User: What surface does this nanobody cover on its target, a nucleotidyltransferase from a Chloroflexota bacterium?

Target: MVESIDDRLNLARELLQVARDEFAKAEEAKGRAAVIGLRNACGKGWLAALEATNWYFLMQGVSESQLPENDRGRKYFAAQYMDRSMRRAYLEMRETFHIDGYYDASVDFDDMPRHFSELEEYIDAMEESGRNGSG

Starting nanobody: DVQLVESGGGLVQAGGSLGLSCAASGTTINIVLPGWYRQAPGKQREMVATSSDTGVLLYADSAKGRFTISRDNAKNTVYLQMNSLKPEDTAVYYCNYVQLRGDGTLKYYWGQGTQVTVSS

Here is the predicted structure of the unmutated complex.
């Protein structure tokens, strides 16, 4: 089966749902297990943001083999293909889910529903911009 | 790399049951989302069931209550038990693995597919 370009966007939404469900489990846990659960949920959230971002780059004409494979490359591609508002949103997703959430485990549990909503908005924005042409 | 082989498809009467399996081989570490997808002729491929690396299960609305995804990590095998089958379930079923690579990117692997046909 040949991979569809929309597979990445669909996976982004699946990962967001997985992240939400993992967070719900973390809320019922205690101590270290809750922290591990939060980190896992944020890790899935970051992967969701990455897949949506890469889908957007594909829609701009970047080939699969040219997709960025590290943070430096993603910042470079964001500068090339995103306006200021989109770049800010990308960096906020990275800060929240990748840095504060997954690596540092410093995100407040009470803020997570808002962060997931912001991630959903990010994914929606990438889809809207990608399907409407230049974004 | 990862190779996936589906088996268990076939012809079954409406209301019947069928069990699919997906054997994975190769470098099967860091698999975050083993899952099952299906595609009917002329339609887009759709998710049926997904099992995350932390045990979160997702099902399409059309599968809830009828299908069960499970896995045997020792055998590198993912299963889909399908009960109460309907003609609308007729499709080629694919297993899919999503692997988190060391560079933080995701790699997708697909099996060859197995045909499921539900007759009325």
């Amino acid at each position: 089966m040949v991979e569809s370009i929309d597979d990445r966007l669909n996976l982004a939404r699946e990962l967001l749902q997985v992240a939400r469900d993992e967070f719900a489990k973390a809320e019922e846990a205690k101590g270290r297990a809750a922290v591990i659960g939060l980190r896992n949920a944020c890790g899935k959230g970051w992967l969701a943001a990455l897949e949506a971002t890469n889908w957007y780059f594909l829609m701009q004409g970047v080939s699969e083999s040219q997709l960025p494979e590290n943070d430096r490359g993603r910042k470079y591609f964001a500068a090339q293909y995103m306006d200021r508002s989109m770049r800010r949103a990308y960096l906020e997703m990275r800060e929240t889910f990748h840095i504060d959430g997954y690596y540092d485990a410093s995100v407040d549990f009470d803020d997570m529903p808002r962060h997931f909503s912001e991630l959903e908005e990010y994914i929606d924005a990438m889809e809207e911009s990608g399907r409407n042409g230049s974004g | 790399d990862v190779q996936l082989v589906e088996s268990g498809g076939g012809l079954v009467q409406a209301g019947g049951s069928l069990g699919l399996s997906c054997a994975a081989s190769g470098t099967t570490i860091n698999i975050v989302l083993p899952g099952w997808y299906r595609q009917a002729p002329g339609k887009q491929r759709e998710m049926v069931a997904t099992s995350s690396d932390t045990g979160v299960l997702l099902y399409a609305d059309s599968a809830k209550g009828r299908f069960t995804i499970s896995r045997d990590n020792a055998k590198n095998t993912v299963y889909l038990q399908m009960n109460s089958l309907k003609p609308e379930d007729t499709a080629v079923y694919y297993c899919n693995y999503v692997q988190l690579r060391g560079d933080g990117t995701l790699k997708y692997y697909w099996g060859q597919g197995t045909q499921v046909t539900v007759s009325s």

Model: It covers a mostly helical face, where the target's Leu11, Leu15, Val18 and Leu47 lie among charged residues such as Asp7, Glu14, Glu22 and Lys44. Numbering runs sequentially along each chain, without an antibody scheme. All structures and outcomes here come from predicted interfaces, not measured affinities. Each mutant is compared with the reference, the best design so far.

User: The binder's Ser52, in CDR2, rests against the target's Val18. What does S52K do?

Model: It gives a large predicted loss, and the mutant cannot be placed on the target with confidence. A long, charged lysine probably has no room beside this hydrophobic residue.

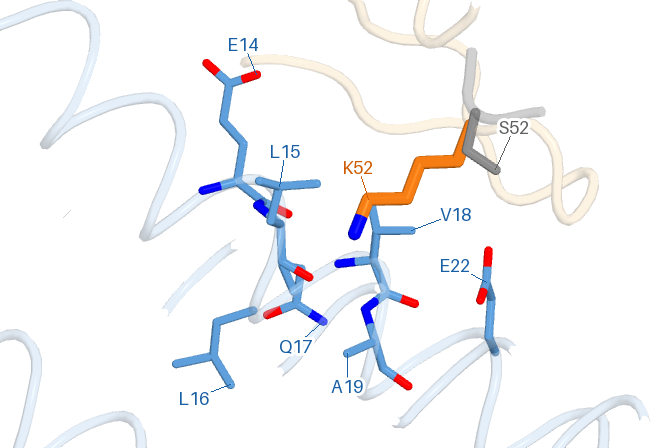
S52K, laid onto the reference pose near the target's Glu14, Val18 and Glu22, with the old side chain gray, the new one orange and target residues blue. Throughout, dashed lines are the polar contacts of just the one model drawn; some don't hold up in repeat predictions, and the text doesn't count them.

User: Leu58, also in CDR2, lies against the target's Glu14, Gln17 and Val18. What about L58G?

Model: The mutant scores far below the reference. Gly58 makes no lasting contact with the target. Glycine also makes a backbone more flexible, so the cost could lie in the binder's own conformation.

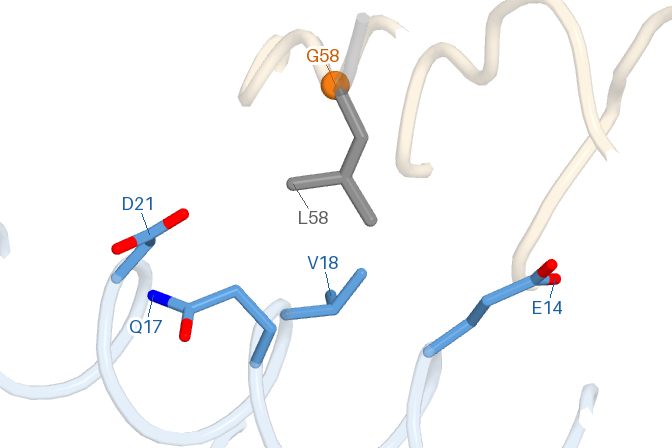
L58G beside the target's Glu14, Gln17, Val18 and Asp21.

User: Thr54 in CDR2 hydrogen-bonds to the target's Glu22 and touches both it and Asn40. How does T54S fare?

Model: It is predicted to be deleterious. Serine keeps the hydrogen bond and adds one from its backbone to the target's Lys25, but the packing disappears. Threonine's methyl group seems to matter alongside its hydroxyl.

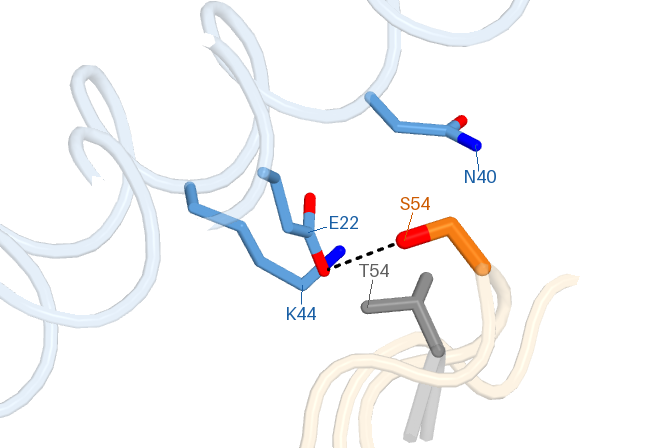
T54S with the target's Glu22, Asn40 and Lys44.

User: And V56Y? This CDR2 valine sits against the target's Val18, Asp21 and Glu22.

Model: The predicted loss is large, and no reliable pose emerges. A tyrosine ring is likely too bulky for a spot so close to the target helix.

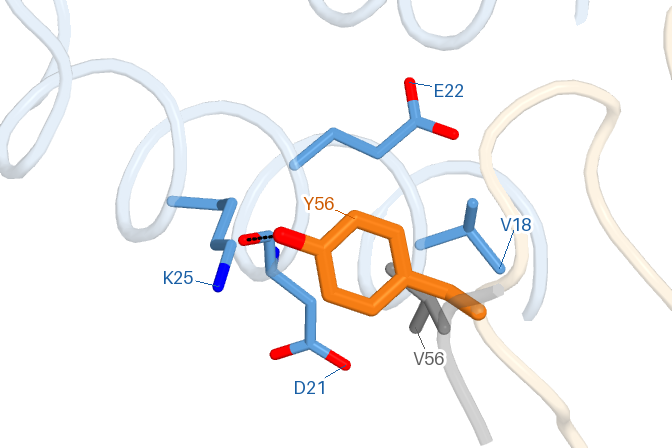
V56Y near the target's Val18, Asp21, Glu22 and Lys25.

User: Asp53 in CDR2 forms a salt bridge with the target's Lys44 but lies near the like-charged Glu22. What happens with D53E?

Model: It is predicted to be neutral, so the reference stays. Glutamate keeps both the salt bridge and the unfavorable neighbor, apparently leaving the balance unchanged.

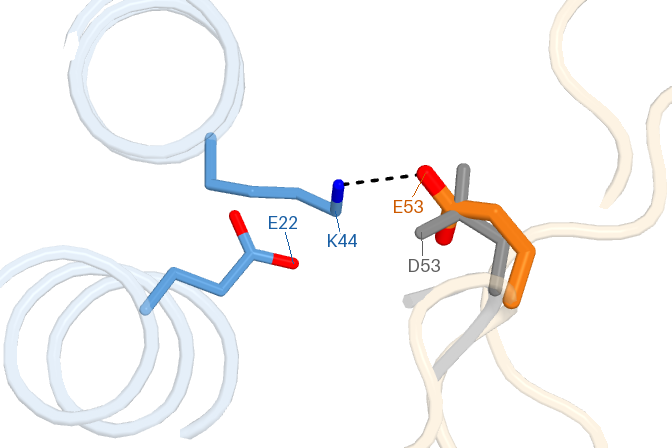
D53E with the target's Glu22 and Lys44.

User: In CDR3, Tyr108 packs against the target's Arg8 and Leu11 and hydrogen-bonds to Glu51. What does Y108F do?

Model: It scores below the reference. The ring touches the target's Asp7, Arg8 and Leu11, and the binder's Thr54 gains a backbone hydrogen bond to Lys25, but the bond to Glu51 is gone. A wholly nonpolar ring may suit these charged surroundings poorly.

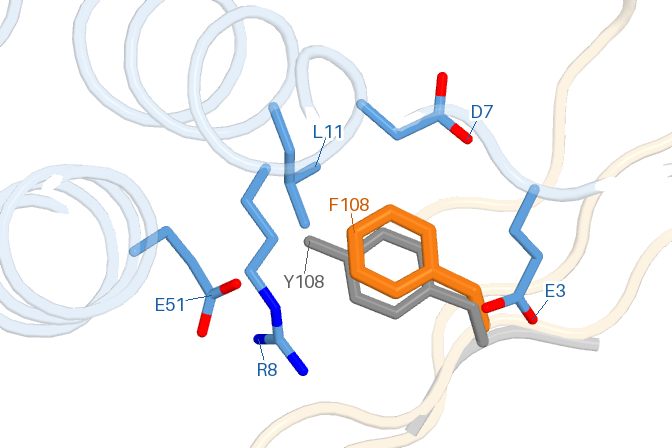
Y108F among the target's Asp7, Arg8, Leu11 and Glu51.

User: What about Y108Q, replacing that same tyrosine?

Model: This is a predicted gain, and the mutant becomes the reference. Gln108 touches the target's Asp7 and Leu11 and hydrogen-bonds to the Asp7 backbone. The binder's Arg45 gains a bond to the target's Val2 backbone, and the Thr54 bond to Lys25 appears again. Evidently Glu51 is not an essential partner here, and the position seems to favor a side chain that can hydrogen-bond.

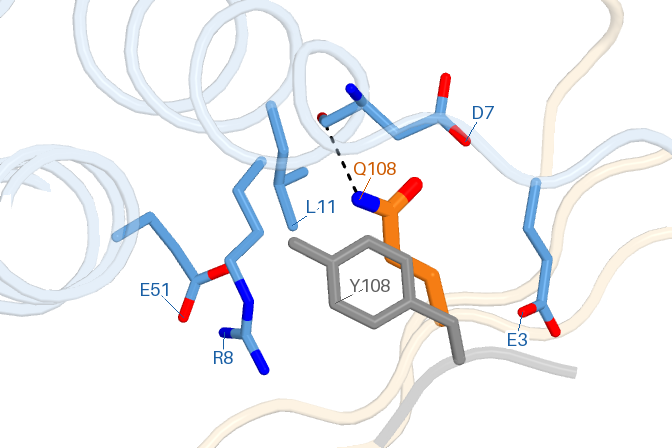
Y108Q among the target's Asp7, Arg8, Leu11 and Glu51.

User: Leu106 in CDR3 nestles against the target's Leu47 and Glu51. How does L106Y compare?

Model: It falls far below the reference in the predictions. Tyrosine keeps only the Leu47 contact. The binder's Asp103 escapes the like charge of the target's Glu69, but Gln108 loses its bond to Asp7, suggesting that the ring displaces the loop.

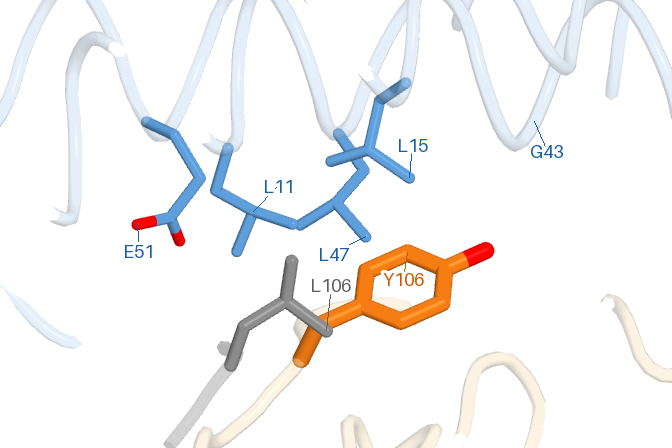
L106Y near the target's Leu15, Leu47 and Glu51.

User: And L106M, at the same leucine?

Model: That brings a predicted loss. Methionine keeps both contacts and also reaches the target's Leu15, while the binder's Arg45 loses its bond to Val2. Leucine's branched shape may fit better than a flexible chain, even one that touches more.

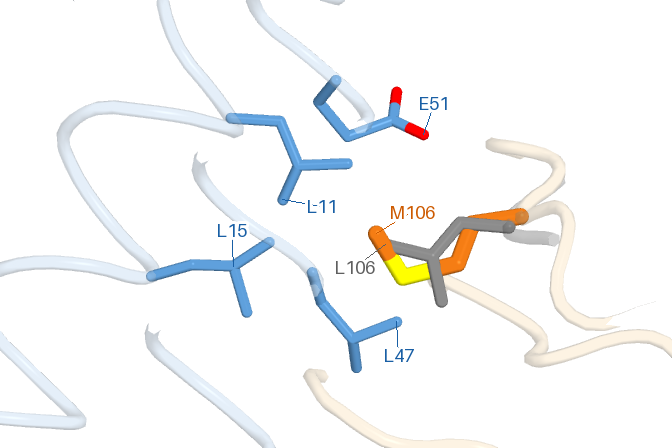
L106M with the target's Leu11, Leu15, Leu47 and Glu51.

User: Returning to the binder's Asp53, between the target's Lys44 and Glu22, what does D53N do?

Model: It scores level with the reference and is not kept. Asparagine hydrogen-bonds to Lys44 and carries no charge to repel Glu22. Giving up the salt bridge and relieving the repulsion may roughly cancel.

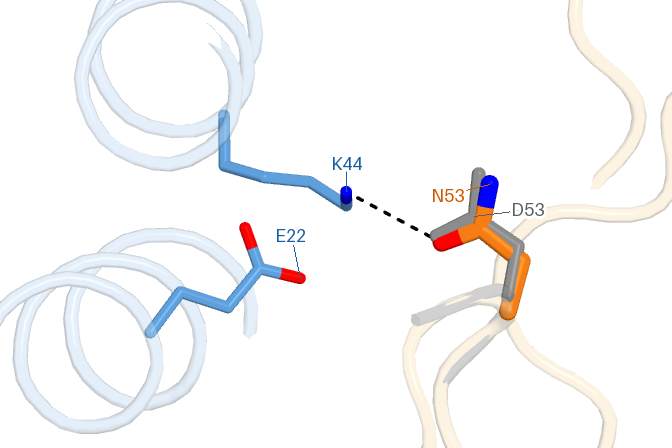
D53N with the target's Glu22 and Lys44.

User: Ile29 in CDR1 has no consistent contact with the target. What about I29E?

Model: It is predicted to be beneficial and joins Y108Q in the reference. Glu29 has no consistent contact either, so the interface contacts do not explain the gain.

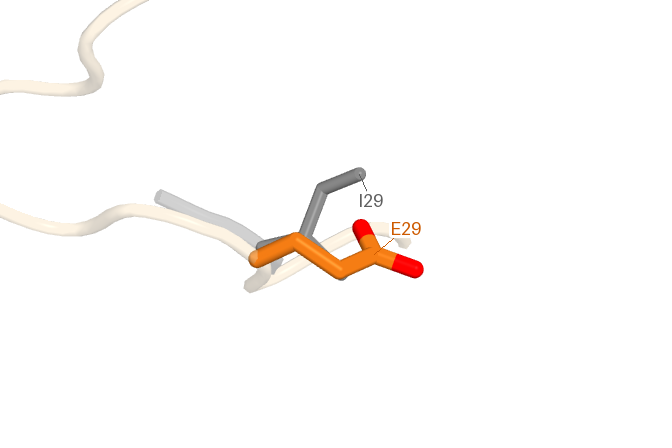
I29E, with no target residue close enough to be drawn.

User: The binder's Leu58 now touches the target's Gln17 and Val18. How does L58A fare?

Model: The prediction is essentially unchanged, and leucine stays. Alanine makes no lasting target contact. The binder also loses the packing of Leu33 on the target's Leu15 and of Trp110 on Asp7, plus a hydrogen bond from Thr50 to Glu14. Glycine's loss may therefore reflect flexibility more than missing packing, although the two mutations are made on different references.

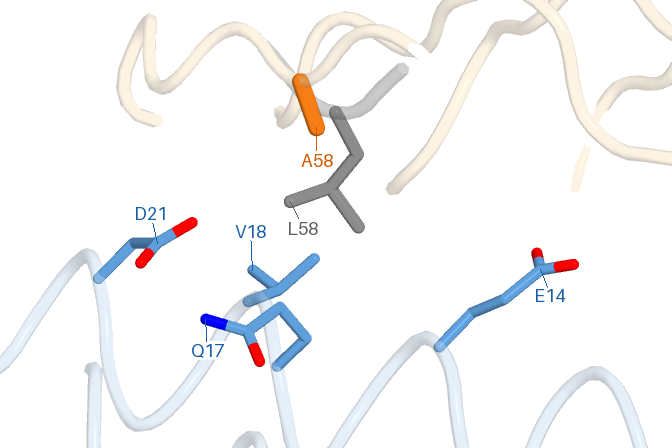
L58A beside the target's Glu14, Gln17, Val18 and Asp21.

User: Thr105 in CDR3 only grazes the target's Glu69 and Arg74. What happens with T105E?

Model: It is predicted to be neutral and is not carried forward. Glu105 packs against Glu69, bringing like charges together. Meanwhile the binder's Asp103 leaves Glu69 and gains a salt bridge and a backbone hydrogen bond with Arg74. These effects plausibly offset each other.

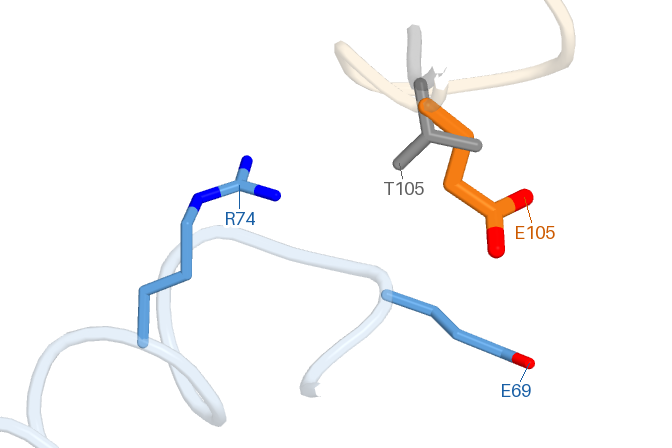
T105E with the target's Glu69 and Arg74.

User: Gly104 in CDR3 just brushes the target's Leu47 and Leu50. What does G104F do?

Model: The mutant scores above the reference and replaces it. The ring settles against the target's Trp46, Leu47, Leu50, His98 and Tyr102, while its backbone hydrogen-bonds to Arg74. The binder's Asp103 trades its proximity to Glu69 for packing on Asn70 and hydrogen bonds with Asp71 and Arg74. Phenylalanine likely fills a hydrophobic pocket that glycine leaves empty, steadying the loop.

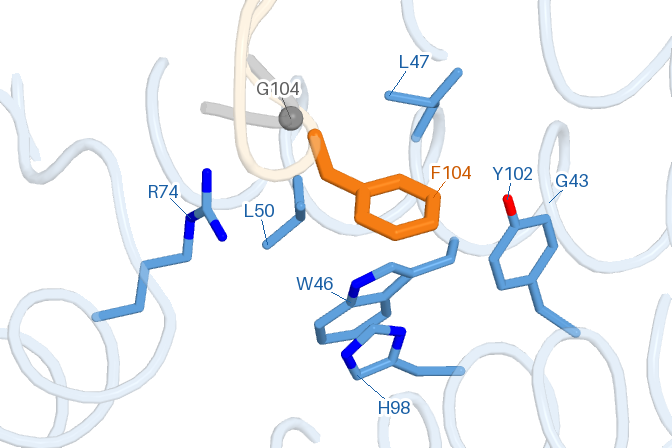
G104F among the target's Trp46, Leu47, Leu50, Arg74, His98 and Tyr102.

User: The binder's Leu106 still rests on the target's Leu47 and Glu51. What about L106W?

Model: It produces a large predicted loss. The pose shifts, with tryptophan touching the target's Gly43, Trp46, Leu47, His98 and Tyr102 and hydrogen-bonding to His98 and Tyr103. Other CDR3 residues gain packing too, but the binder's Tyr37 and Thr50 lose their hydrogen bonds to the target's Glu14. The ring seems too big for leucine's site and moves into the pocket used by Phe104, at the expense of contacts elsewhere.

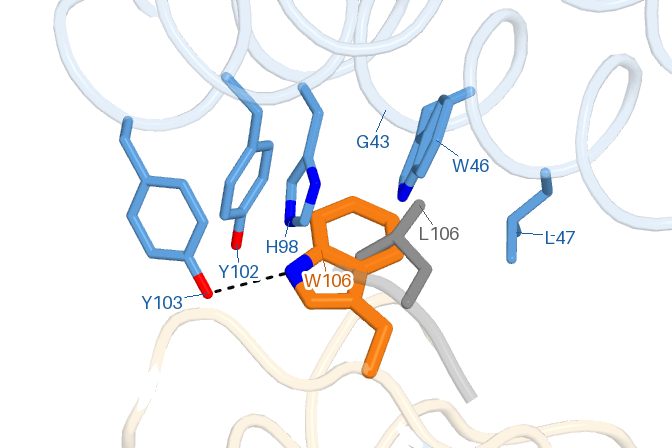
L106W near the target's Trp46, Leu47, His98, Tyr102 and Tyr103, with the old binder laid onto the new pose.

User: Which design is best overall?

Model: The one carrying I29E, G104F and Y108Q. It scores far above the starting nanobody, and its interface is predicted with confidence.

Final nanobody: DVQLVESGGGLVQAGGSLGLSCAASGTTENIVLPGWYRQAPGKQREMVATSSDTGVLLYADSAKGRFTISRDNAKNTVYLQMNSLKPEDTAVYYCNYVQLRGDFTLKQYWGQGTQVTVSS

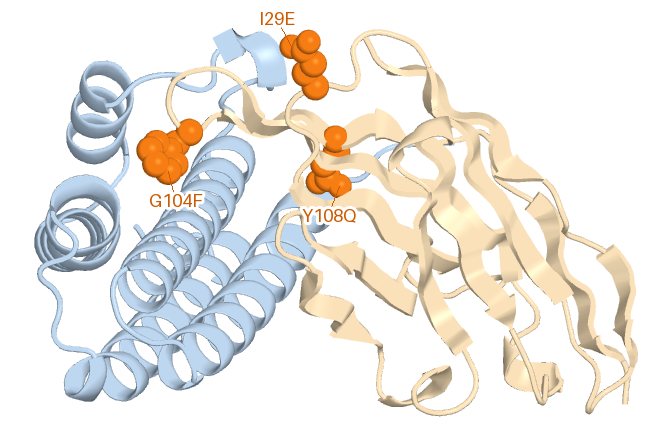
The whole final complex, with the target pale blue, the binder pale orange and the side chains that differ from the start as orange spheres.

User: So what does this target want from a binder?

Model: In CDR3, the predictions favor phenylalanine at 104 for the pocket around the target's Trp46 and Tyr102, leucine at 106 against Leu47, and polar glutamine at 108 beside Asp7. In CDR2, they favor compact residues along the target's helix: Ser52, Val56 and a Thr54 that both packs and hydrogen-bonds. Binder position 53 accepts aspartate, glutamate or asparagine facing Lys44, position 58 tolerates alanine, and 105 tolerates glutamate. Glutamate is favored at 29 for unclear reasons.

The modelled interface also uses the binder's Tyr37 and Thr50 at the target's Glu14, and its Arg45 at Asp7, though none of these is mutated here. The predictions argue against lysine at 52, serine at 54, tyrosine at 56, glycine at 58, phenylalanine at 108, and methionine or large rings at 106. They favor added bulk where the target has a pocket to receive it without disturbing the pose.